# Tuning a nanobody against RaiA

The target was the ribosome-associated translation inhibitor RaiA from a Chitinophagaceae bacterium: MMQINIQSPGIKLNQKLNGFVQEKVEKLFNYYSELISIDITLRVSNSETKENKICEIRLVIPGNDILASAQCKTFEEGVLSVVEIIKVRLKRKKSKIIGTRNDFSPKHLPN

The starting nanobody, numbered sequentially along its chain, was: QVQLVESGGGSAQPGGSLRLSCAVSGSLSSINSAGWFRQAPGKQRELVARIYRDIGYTNYADSVKGRFTISRDNGWNTVYLQSNSLKPEDSAVYYCNVTIRGGTGYRLKFYWGQGTQVTVSS

The site had two parts. The nanobody's CDR3 loop ran alongside the target's first strand, making backbone hydrogen bonds to M2, I4 and I6. CDR1, CDR2 and part of the framework faced a target helix carrying Q15, G19, Q22, E23, E26 and N30. Every structure and every effect on binding described here came from computation rather than experiment.

## Trial 1: R107->G

We begin in CDR3, where R107 only grazed target Q3, I4 and N5. Glycine sharply reduced predicted binding. The complex could no longer be modelled reliably, perhaps because glycine loosened a segment that had to lie extended.

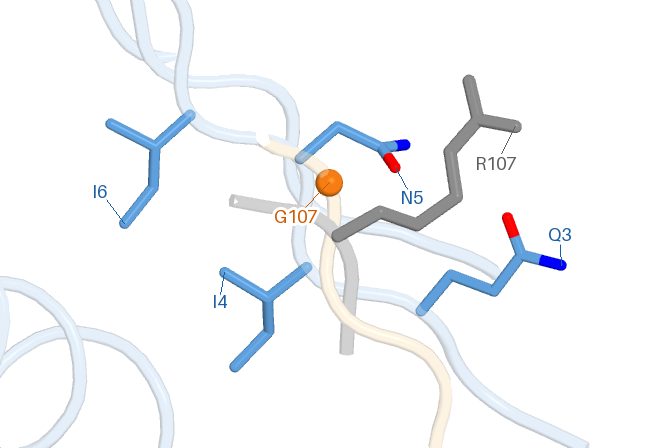
R107->G is shown beside target Q3, I4, N5 and I6, with the old side chain gray, the new residue orange and the target blue. Dashes in these pictures mark polar contacts in a single prediction; the text counts only contacts that most of the models share.

## Trial 2: Y106->H

Next door, Y106 paired its backbone with target I6 and rested against I6 and N18. Histidine was computed to be highly unfavorable. No dependable binding mode emerged, suggesting that the smaller, more polar ring covered this patch poorly.

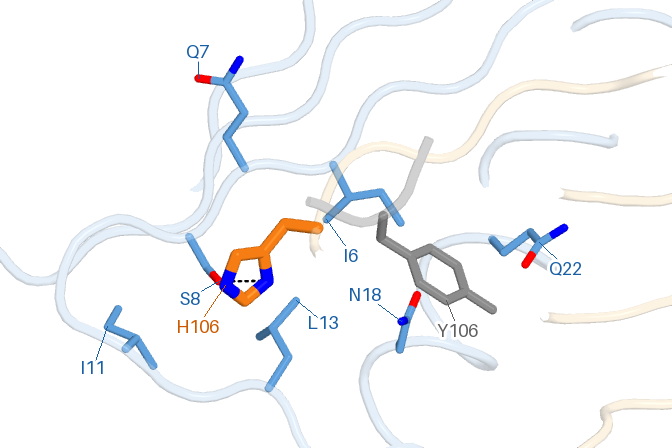
Y106->H appears among target residues including I6, L13, N18 and Q22.

## Trial 3: I55->Y + K109->F

In CDR2, I55 touched target Q15 and G19, while in CDR3, K109 lay against target M1 and Q3. Together the mutations improved predicted binding, and this design became the incumbent, the best so far.

Y55 touched Q15 and F109 touched Q3. Framework Q44 and R45 reached target N30, although some contacts with Q22 and E26 disappeared. The rings may have offered broader packing surfaces, but this trial could not separate their contributions.

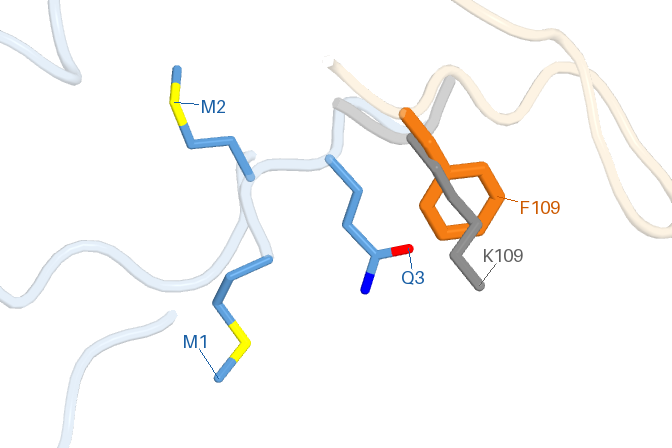
K109->F is shown with target M1, M2 and Q3.

## Trial 4: R50->Y

R50 in CDR2 formed a salt bridge with target E26. Tyrosine was predicted to be severely damaging, and the nanobody's placement became uncertain. A neutral ring probably could not replace a positive charge facing this acidic stretch of helix.

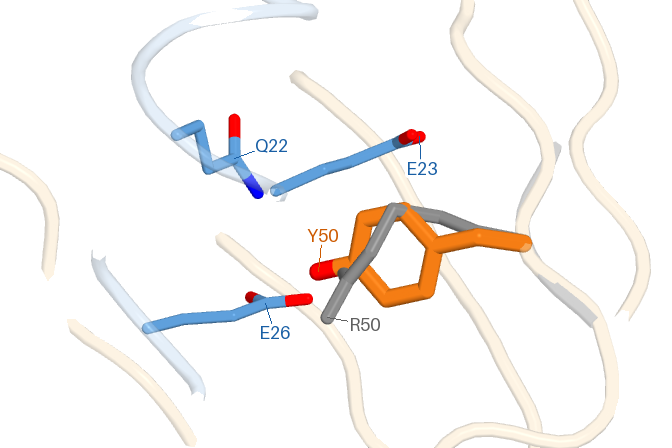
R50->Y is overlaid on the earlier pose, near target Q22, E23 and E26.

## Trial 5: F109->P

The recently introduced F109 leaned on target Q3. With proline there, predicted binding was greatly reduced, and no convincing complex formed in the model. Proline restricts the backbone and likely distorted CDR3 between two residues that paired with the target strand.

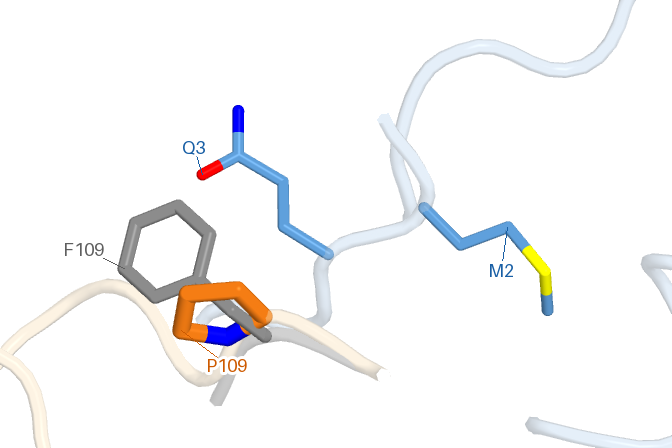
F109->P is superimposed on the earlier pose beside target M2 and Q3.

## Trial 6: N59->H + R107->L

In the incumbent, N59 of CDR2 touched and hydrogen-bonded to target E23, and R107 did the same with target N5. The pair of mutations was predicted to be strongly deleterious. The binding geometry was left unresolved, and disrupting either polar contact could have been responsible.

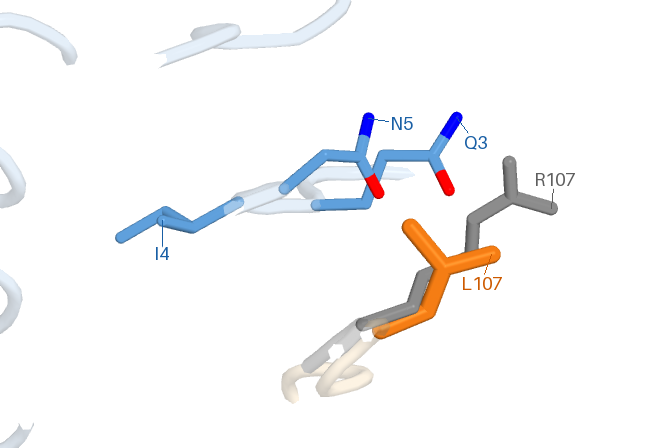
R107->L is laid onto the earlier pose next to target Q3, I4 and N5.

## Trial 7: G56->D

G56 sat in CDR2 without lasting contact with the target. Aspartate greatly improved predicted binding and was carried forward.

D56 made no steady contact either, but the interface shifted. Binder S33 regained a hydrogen bond to target Q22, and framework L47 again touched target E26, while Q44 and R45 left target N30. Aspartate may have favored a useful loop shape, though the contacts alone did not explain so large a gain.

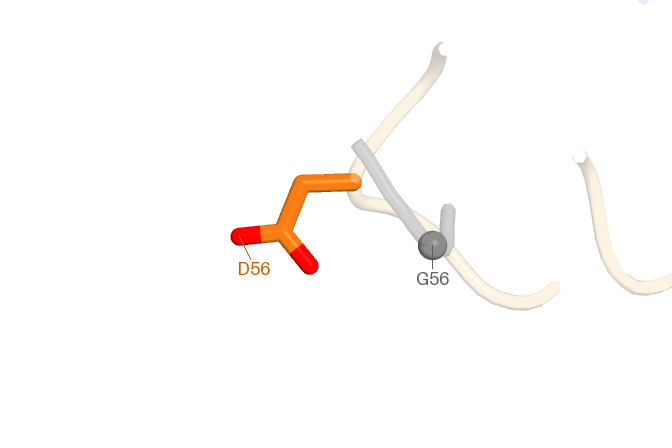
G56->D is shown with the old binder laid onto the new pose and no target residue close enough to draw.

## Trial 8: A34->V

A34 in CDR1 also had no steady partner on the target. Valine was computed to be very unfavorable. It made no lasting contact itself, yet binder L47 lost target E26, and binder Y55 lost both its contact with F20 and its hydrogen bond to E23. The branched side chain may have crowded the nanobody's interior and displaced its binding face.

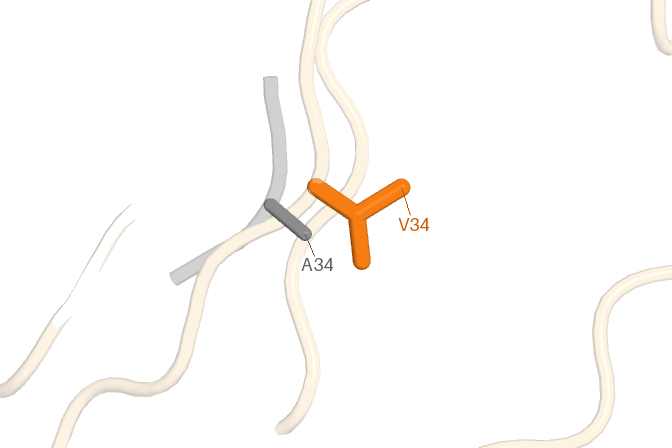
A34->V is shown with no target residue within drawing range.

## Trial 9: Y52->F + F109->L

Y52 in CDR2 lay against target Q22 and E23 and hydrogen-bonded to E26, while F109 touched target Q3. Predicted binding was much reduced.

L109 still reached Q3, but F52 only skimmed G19 and Q22, and binder Y55 lost its hold on F20 and E23. The missing hydroxyl was a plausible cause, although neither mutation was tested alone.

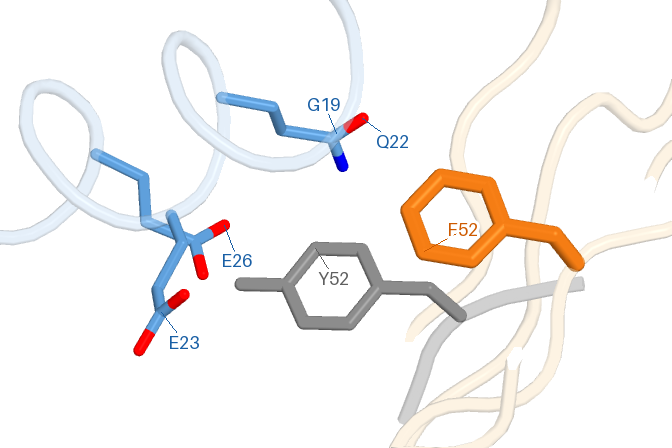
Y52->F is shown facing target G19, Q22, E23 and E26.

## Trial 10: Y55->I

By now, binder Y55 spread across target K16, G19, F20 and E23 and hydrogen-bonded to E23. Restoring the original isoleucine was predicted to be highly damaging.

I55 reached only Q15, and several framework contacts vanished. This single reversion showed that the tyrosine mattered in the incumbent, probably because its long ring and hydroxyl could engage more of the helix.

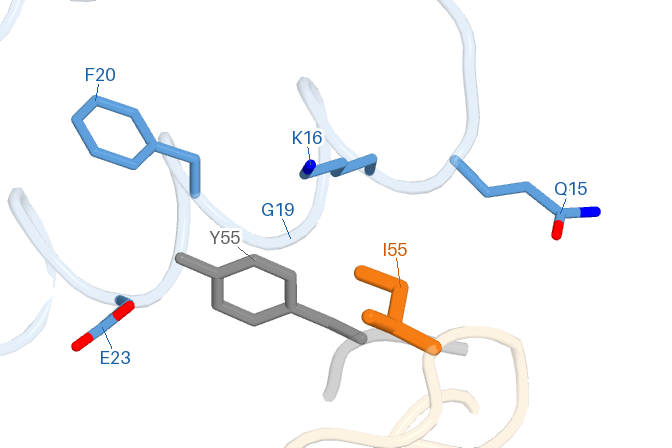
Y55->I appears with target Q15, K16, G19, F20 and E23.

## Trial 11: L108->N

L108 in CDR3 linked both parts of the site, pairing its backbone with target I4 and touching both I4 and Q22. Asparagine was computed to be strongly unfavorable, leaving no trustworthy arrangement of the two chains. A polar amide probably suited the space between strand and helix less well than a hydrophobic side chain.

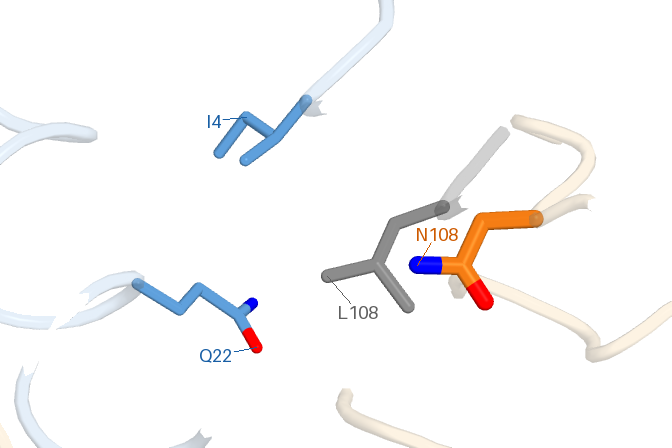
L108->N is overlaid on the earlier pose with target I4 and Q22.

## Trial 12: Y52->L + F109->I

These mutations replaced binder Y52, which contacted target Q22, E23 and E26, and F109, which touched target Q3. A large reduction in predicted binding followed, and the model could not settle on a complex. Losing both ring and hydroxyl at position 52 was a reasonable explanation, but I109 may have contributed.

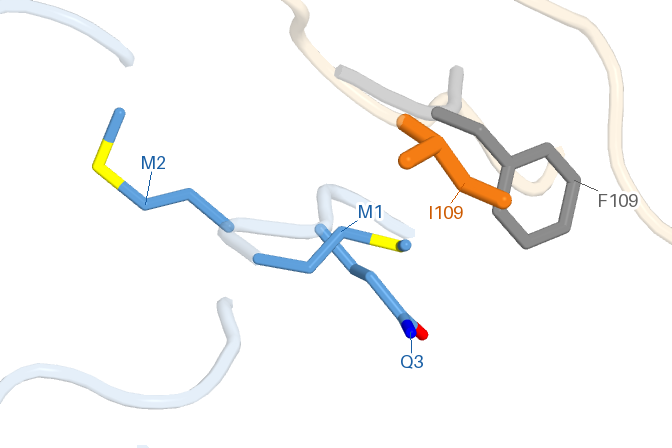
F109->I is shown alongside target M1, M2 and Q3.

## Trial 13: D54->L

D54 in CDR2 rested against target Q15. Leucine was predicted to be very deleterious, and the docking became unreliable. That modest contact hardly explained the effect, so the aspartate may also have supported the loop's turn.

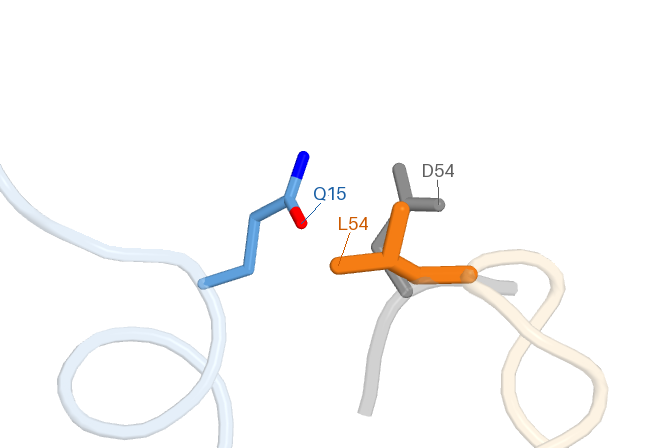
D54->L is shown next to target Q15.

## Trial 14: Y55->G + F109->L

Binder Y55 covered the target helix between K16 and E23, and F109 met target Q3. This combination greatly reduced predicted binding.

L109 kept the Q3 contact, whereas G55 had no steady partner. Binder Y57 and Y60 also lost hydrogen bonds to target E23 and K27, respectively. Removal of the tyrosine was the likelier cause, in keeping with trial 10, though it was not isolated here.

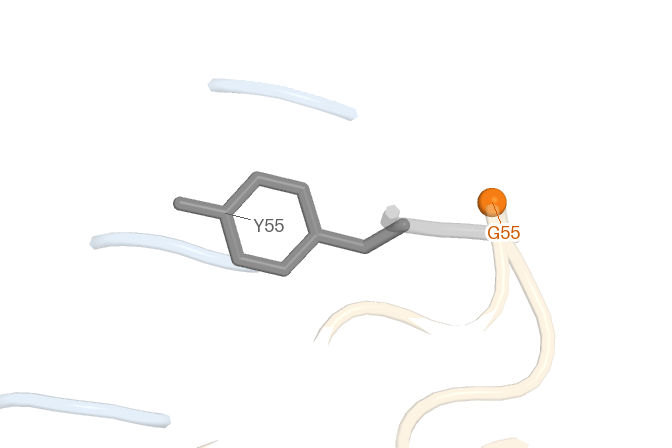
Y55->G is shown with the old binder superimposed on the new pose and no target residue near enough to draw.

## Trial 15: F110->Y

F110 in CDR3 paired its backbone with target M2 and nestled against M2, Q3, I4 and F29. Tyrosine was predicted to be beneficial and joined the incumbent.

Y110 kept the backbone bond and the packing with M2 and I4, gave up Q3 and F29, and now touched and hydrogen-bonded to E26. Binder R50 gained a salt bridge to target E23, and Q44 and R45 replaced L47 at target N30. The added hydroxyl probably helped by tying the strand-binding loop to the helix.

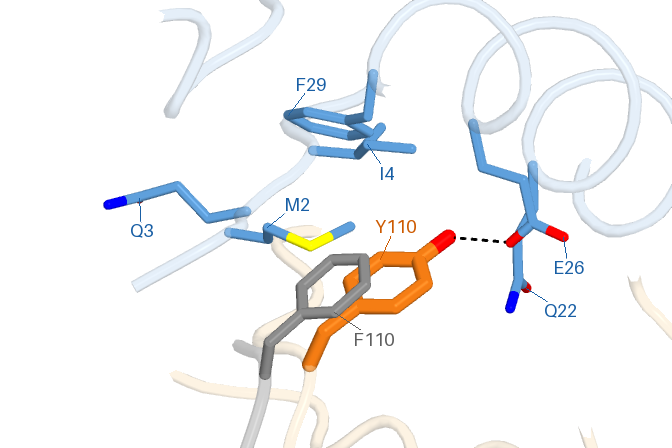
F110->Y appears among target M2, Q3, I4, Q22, E26 and F29.

## Trial 16: L108->A

Binder L108 still paired with target I4 and touched Q22. Alanine was computed to be highly unfavorable, with no reliable placement on the target. As with asparagine, the likely problem was the loss of hydrophobic bulk between strand and helix.

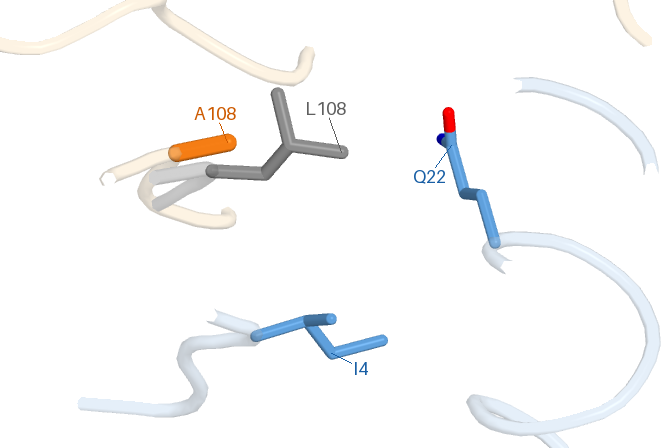
L108->A is laid onto the earlier pose beside target I4 and Q22.

## The resulting design

The best design carried I55->Y + G56->D + K109->F + F110->Y, and its predicted binding was greatly improved over the start. Its interface was modelled with confidence.

Its sequence was: QVQLVESGGGSAQPGGSLRLSCAVSGSLSSINSAGWFRQAPGKQRELVARIYRDYDYTNYADSVKGRFTISRDNGWNTVYLQSNSLKPEDSAVYYCNVTIRGGTGYRLFYYWGQGTQVTVSS

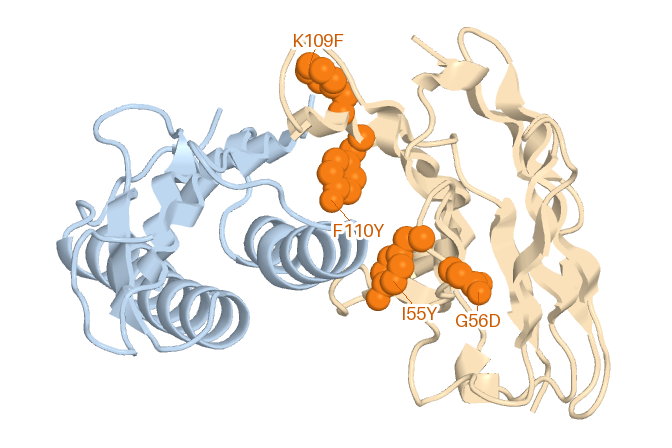
The whole complex shows the target in pale blue and the binder in pale orange, with the side chains changed from the start as orange spheres.

## What this target wants from a binder

Along the target strand, the predictions favored an extended CDR3 whose positions 106, 108 and 110 paired with target I6, I4 and M2. They preferred tyrosine at 106, leucine's hydrophobic bulk at 108, and a tyrosine at 110 that also reached target E26. R107 and F109 were retained between them, although phenylalanine's advantage over lysine was never isolated.

Along the helix, they favored a positive charge at binder position 50 facing target E23 and E26, tyrosine at 55, and aspartates at 54 and 56, perhaps for loop shape. Hydrogen-bonding Y52 and N59 also appeared useful, on the weaker evidence of paired mutations.

The predictions argued against glycine or proline within the pairing strand, smaller or more polar side chains at 106 and 108, loss of the CDR2 tyrosines at 52 and 55, and extra bulk at 34. Even positions with no steady target contact had large computed effects.